The target was a YezG family immunity protein from Xanthomonas.

Target sequence: MKSDNEIYNEIASILVDAAPADAEKLKINAEMKHGDDHCKSVYYYENKDGHEDWFIPNGKDINEKIMDLLIDLRRYFRLNNLFKDGSPWVAISMVIDINKSKVYSDFFYE

Starting nanobody, numbered sequentially along the chain: QVQLQESGGGLVQAGGSLRLSCAASGGSIRFYIVGWFRQAPGKEREFVAASSKSGSSTYYADSVRGRFTISRDNAKNTVYLEMNSLKPEDTAVYYCAATLLSPSDVRSPSEYAFWGQGTQVTVSS

Here is the predicted structure of the unmutated complex.
Amino acid sequence: MKSDNEIYNEIASILVDAAPADAEKLKINAEMKHGDDHCKSVYYYENKDGHEDWFIPNGKDINEKIMDLLIDLRRYFRLNNLFKDGSPWVAISMVIDINKSKVYSDFFYE
Amino acid sequence: QVQLQESGGGLVQAGGSLRLSCAASGGSIRFYIVGWFRQAPGKEREFVAASSKSGSSTYYADSVRGRFTISRDNAKNTVYLEMNSLKPEDTAVYYCAATLLSPSDVRSPSEYAFWGQGTQVTVSS
């Protein structure tokens, strides 16, 4: 089973290659509901001048790859008893700061 | 996502030199901190060297300091380990590894998410 660090690294790796070349921060908002069969993702970037916009990831099957990794992350939470009050999160907001090599995540419950 | 392939291993006499290459594909190595690790038969995998994303910071295990040099060529998407004054105790499978997210301990294998398949280095006495 992948660790959370491995999963975050894989998500970040996919997104830095799929984003505009001048991006310095990336954001994903993903809504997953309770099942492992739904993921609706919106992607944003911010460049060095502070310009922020959404983008469509460049690459093959990016949404599917991201969905699979987020399912893996939710499984990691389940197996490690990390859910708030035992109930799985249904959405995630993730920010990748490329310059600082850091990821920040917020999890959303019903 | 990035994939790593080591090359340049082989058989060399003690006192000799080798240069290992870690070629990246499917992603740009410029985003990653890269480390070299090695594993001898019956031993735990151990840290050898690491390079920051720019190459401005380098780190070495005490056992290789002064003999090994890590470098990178981001234009060729490749990281190198130049090994000089080789000793029989350097005999191992050498792995390159990468992390996009900053490790709290650059020497710890668990901080690295992407791994090559390894290249054998054998140093005869």

Every structure and binding outcome described here was computed rather than measured.

## Variant 1

Leu100His + Leu101Val altered CDR3, where Leu100 lay against target Ala12 and Val16, and Leu101 against target Tyr8, Asn9, Lys102 and Val103. The pair was predicted to impair binding severely. No reliable complex emerged, perhaps because polar histidine suited the nonpolar patch poorly.

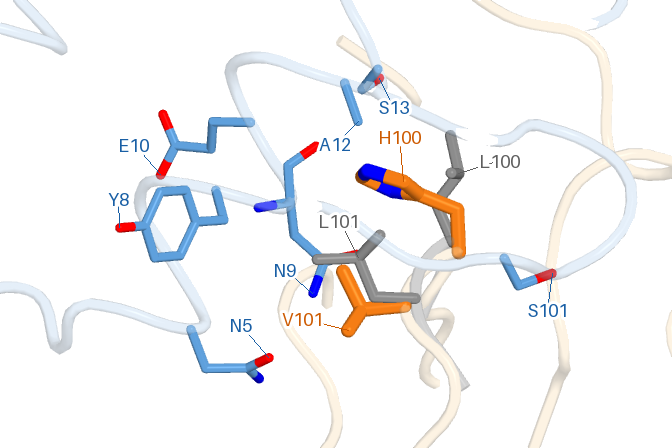
Leu100His + Leu101Val overlaid on the earlier pose near target Tyr8, Asn9 and Ala12, with old side chains gray, new ones orange and target residues blue. Throughout, dashed lines are the polar contacts of just the one model drawn; some don't hold up in repeat predictions, and the text doesn't count them.

## Variant 2

Leu101Ser + Ala113Leu replaced Leu101 again, along with a CDR3 alanine touching target Glu6 and Asn9. This was computed to be highly unfavorable. The binder's placement became uncertain; lost nonpolar surface or crowding by the new leucine could have been responsible.

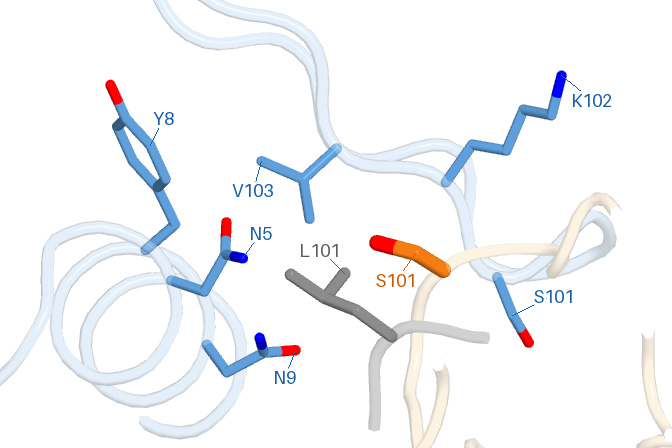
Leu101Ser beside target Tyr8, Asn9 and Val103.

## Variant 3

Leu101Ile + Ser102Arg changed the same leucine and its neighbor, whose backbone hydrogen-bonded to that of target Ser101. Predicted to improve binding, this variant became the current lead. Ile101 kept the leucine's contacts except target Lys102, while Arg102 retained the backbone bond and also packed against target Ser101. That packing may have helped offset the loss of binder Leu100's backbone bond to the same serine.

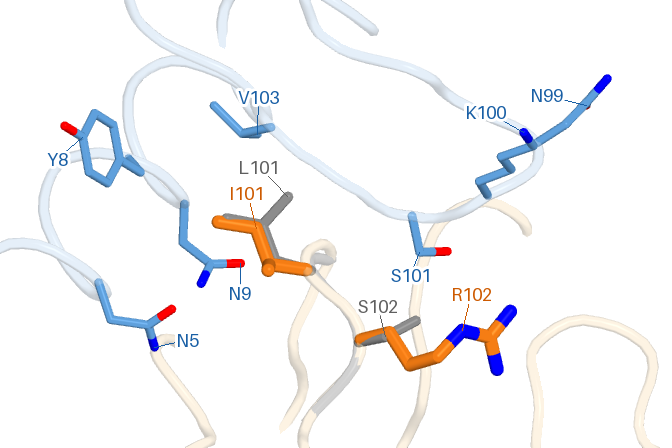
Leu101Ile + Ser102Arg with target Tyr8, Asn9, Ser101 and Val103.

## Variant 4

Phe31Leu + Phe114Arg removed aromatic rings from CDR1, against target Val16 and Ile98, and CDR3, against target Asn9, Glu10 and Ser13. Binding was predicted to be greatly impaired. No dependable pose was found, suggesting that at least one ring supplied important packing.

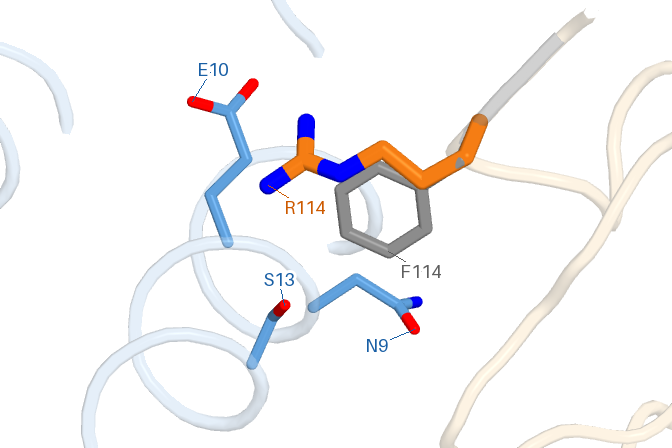
Phe114Arg superimposed on the earlier pose, near target Asn9, Glu10 and Ser13.

## Variant 5

Val34Ile + Leu100Trp enlarged a CDR1 valine lacking stable target contacts and the leucine on target Ala12 and Val16. The computed effect was strongly unfavorable. Trp100 reached additional target residues, including Ile96 and Ile98, but binder Phe31 lost target Ile98 and binder Lys53 lost its bonds to the target backbone. The bulky indole probably displaced its neighbors.

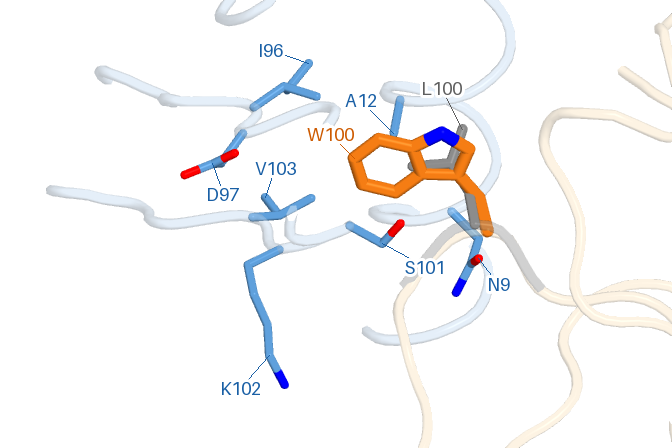
Leu100Trp among target Ala12, Ile96 and Val103.

## Variant 6

Gly26Pro + Phe114Leu replaced a CDR1 glycine grazing target Asp17 and the ring over target Asn9, Glu10 and Ser13. Together they were predicted to impair binding sharply. The complex could not be modelled reliably; proline may have strained the loop, or leucine covered the target helix less well.

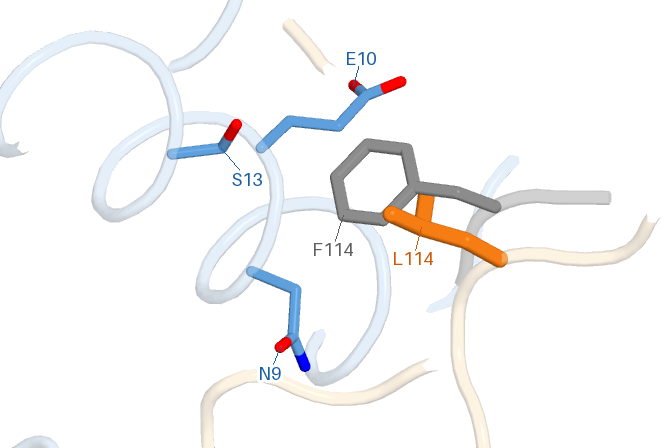
Phe114Leu beside target Asn9, Glu10 and Ser13.

## Variant 7

Phe31Met + Arg102Val changed the ring on target Val16 and Ile98 and the arginine against target Ser101. This was computed to be very unfavorable. Val102 kept the backbone bond and added target Lys102, but Met31 lost target Ile98, and binder Lys53 lost its bond to target Asn99. Methionine perhaps anchored this region less firmly than a rigid ring.

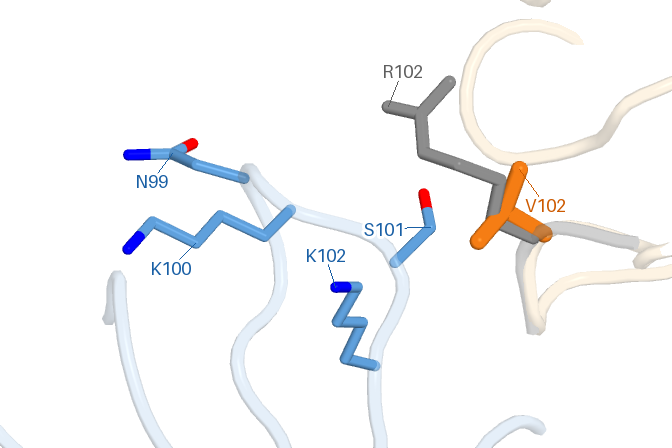
Arg102Val with target Ser101 and Lys102.

## Variant 8

Lys53Gln + Thr99Ser altered hydrogen-bonding residues: Lys53 in CDR2 engaged target Ser101 and the backbone of target Ile98 and Asn99, while Thr99 in CDR3 engaged target Asn9. The mutations were predicted to impair binding. Gln53 retained only the bond to target Ser101, and Ser99 scarcely reached target Asn9, so lost hydrogen bonds were a likely cause.

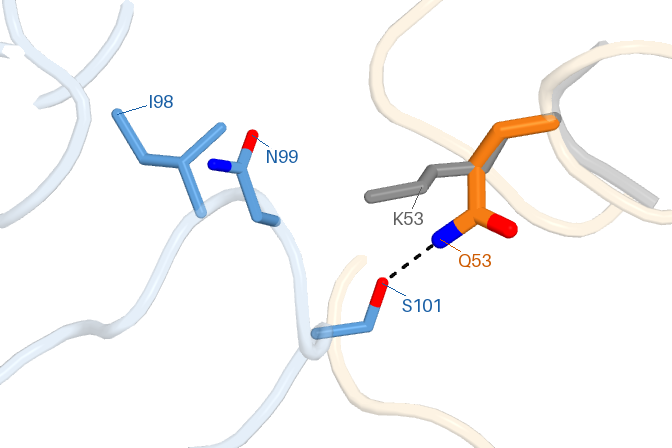
Lys53Gln near target Ile98, Asn99 and Ser101.

## Variant 9

In CDR1, Ser28Asn + Tyr32Asn replaced a serine brushing target Asp17 and a tyrosine hydrogen-bonded to target Ser13. A large impairment of binding was predicted. The pose was unresolved, possibly because Asn32 was too short to reach the tyrosine's partner.

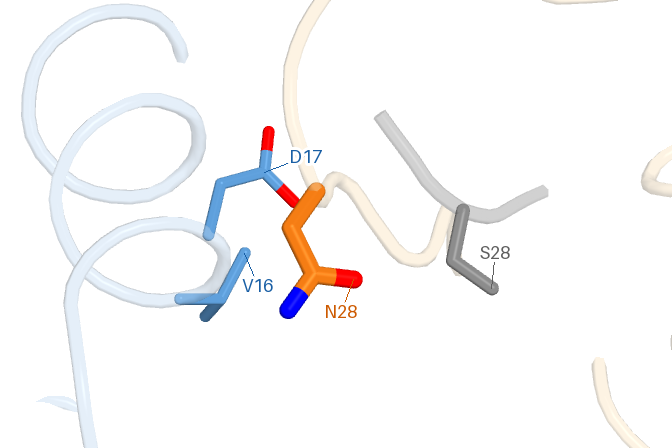
Ser28Asn laid over the earlier pose, beside target Val16 and Asp17.

## Variant 10

Thr99Ser + Ile101Leu trimmed the threonine bonded to target Asn9 and reverted the isoleucine on target Tyr8, Asn9 and Val103. The combination was computed to be unfavorable. Yet Ser99 kept its hydrogen bond, Leu101 regained target Lys102, and binder Leu100 gained contacts with target Ser13 and Ser101. The contacts did not explain the result.

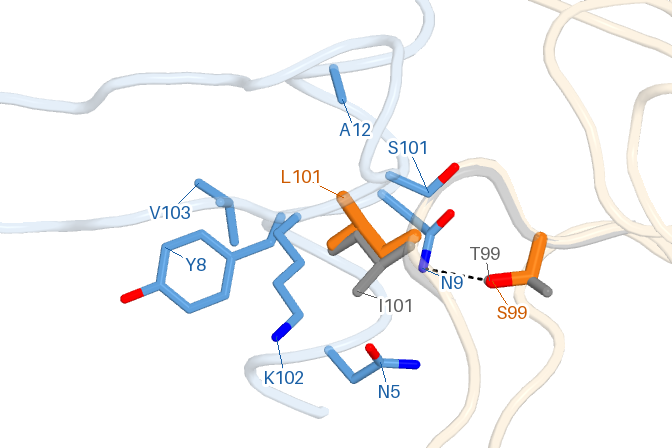
Thr99Ser + Ile101Leu with target Tyr8, Asn9, Lys102 and Val103.

## Variant 11

Leu100Thr + Arg102Pro changed the leucine on target Ala12 and Val16 and the arginine paired with the backbone of target Ser101. These mutations were predicted to impair binding greatly, leaving no credible pose. Threonine offers less nonpolar surface and proline lacks a backbone amide hydrogen, either of which could have mattered.

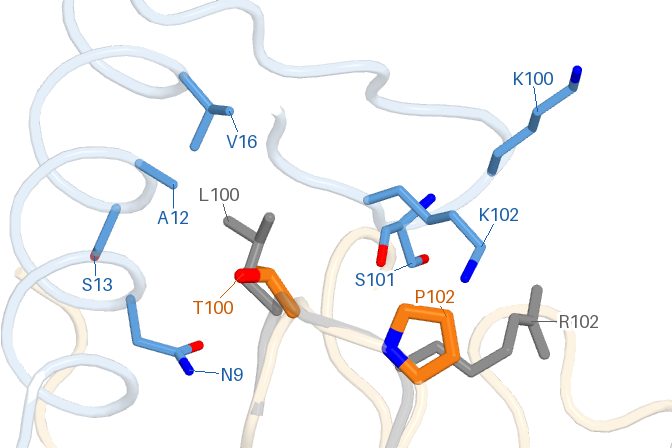
Leu100Thr + Arg102Pro on the earlier pose, near target Ala12, Val16 and Ser101.

## Variant 12

Gly27Phe + Glu111Asp involved CDR1 and CDR3 residues in marginal contact with target Asp17 and Asn5, respectively. The variant was computed to be highly unfavorable and could not be placed confidently. Such faint contacts offered no explanation, although the loop may have needed glycine's flexibility.

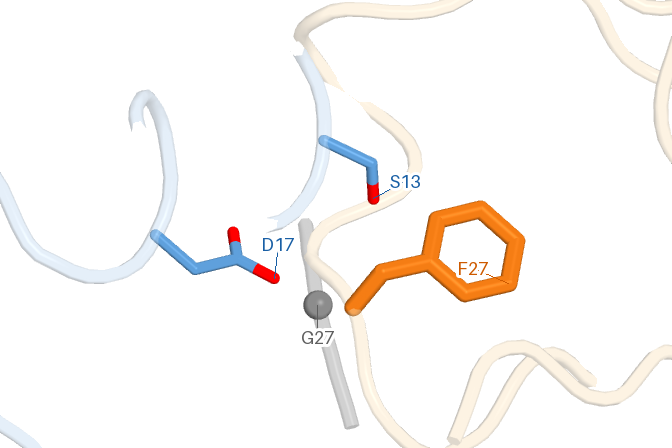
Gly27Phe beside target Ser13 and Asp17.

## Variant 13

Lys53Arg + Leu100Lys exchanged the lysine bonded to target Ile98, Asn99 and Ser101 and the leucine on target Ala12 and Val16. Predicted binding was severely impaired. No trustworthy pose remained, plausibly because burying a charge against nonpolar residues is costly, though the larger Arg53 may have contributed.

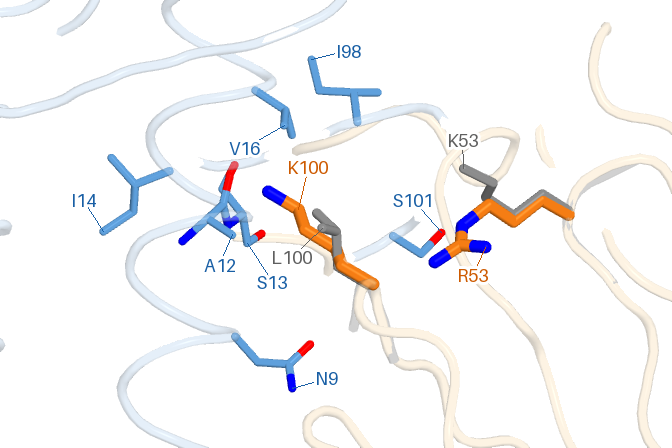
Lys53Arg + Leu100Lys overlaid on the earlier pose, with target Ala12, Val16 and Ile98.

## Variant 14

Arg30Asn + Leu100Lys paired the same leucine mutation with one in CDR1, where Arg30 only skimmed target Ala21. This too was computed to be strongly unfavorable. The pose was again uncertain, pointing to the shared binder Lys100 without isolating it.

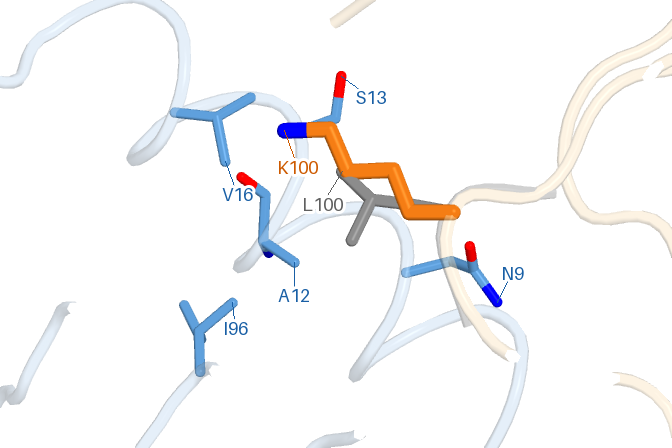
Leu100Lys on the earlier pose, among target Ala12, Val16 and Ile96.

## Variant 15

Phe31Lys + Leu100Arg replaced residues that both touched target Val16, as well as target Ile98 and Ala12, respectively. The pair was predicted to impair binding heavily. No convincing complex formed, consistent with this hydrophobic surface tolerating charge poorly.

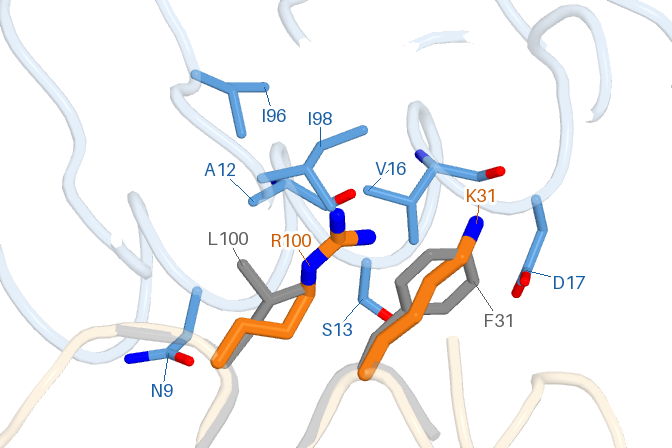
Phe31Lys + Leu100Arg superimposed on the earlier pose, near target Ala12, Val16 and Ile98.

## Variant 16

Gly26Ala + Glu111Gln changed residues lightly touching target Asp17 and Asn5, respectively. The variant was computed to be favorable and became the current lead. Ala26 had no persistent target contact and Gln111 remained marginal, but framework Gln1 now packed against target Ser13 and hydrogen-bonded through its backbone to target Asp17. The benefit may therefore have been indirect.

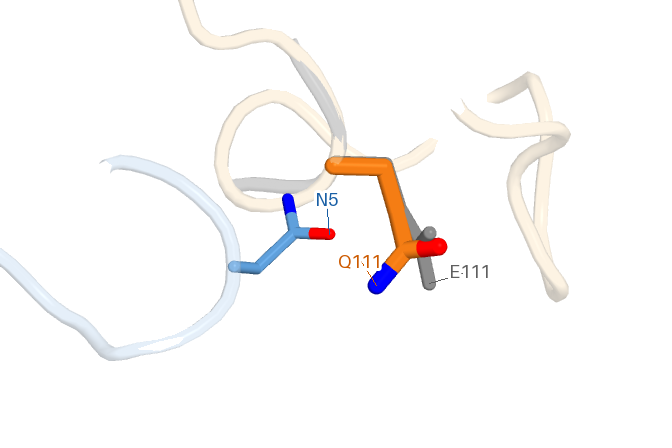
Glu111Gln beside target Asn5.

## What the predictions favored

The best design carried Gly26Ala + Leu101Ile + Ser102Arg + Glu111Gln. Its interface was confidently modelled, and the mutations together were predicted to improve binding greatly over the start.

Final sequence: QVQLQESGGGLVQAGGSLRLSCAASAGSIRFYIVGWFRQAPGKEREFVAASSKSGSSTYYADSVRGRFTISRDNAKNTVYLEMNSLKPEDTAVYYCAATLIRPSDVRSPSQYAFWGQGTQVTVSS

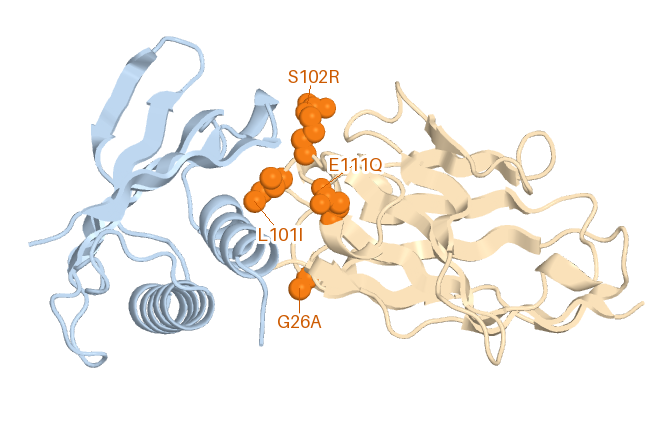
The final complex, with the target pale blue, the binder pale orange and mutated side chains as orange spheres.

Because mutations came in pairs, preferences at single positions remained inferences. The predictions favored hydrophobic side chains of suitable size: binder Phe31 and Leu100 over target Ala12, Val16 and Ile98, binder Ile101 against target Tyr8 and Val103, and the binder's small Ala113 and aromatic Phe114 along the target helix.

Around this packing, they favored hydrogen bonds from binder Tyr32 to target Ser13, binder Thr99 to target Asn9, and binder Lys53 to target Ile98, Asn99 and Ser101. Binder Arg102 paired backbones with target Ser101 and, in the final model, also bonded to the backbone of target Lys100.

The predictions argued against polar, charged or oversized replacements for binder Leu100, removal of the contacting aromatic rings, and proline or bulky residues at the CDR1 glycines. Proline at binder position 102 was likewise disfavored, as were extra contacts gained at the expense of those made by binder Phe31 and Lys53.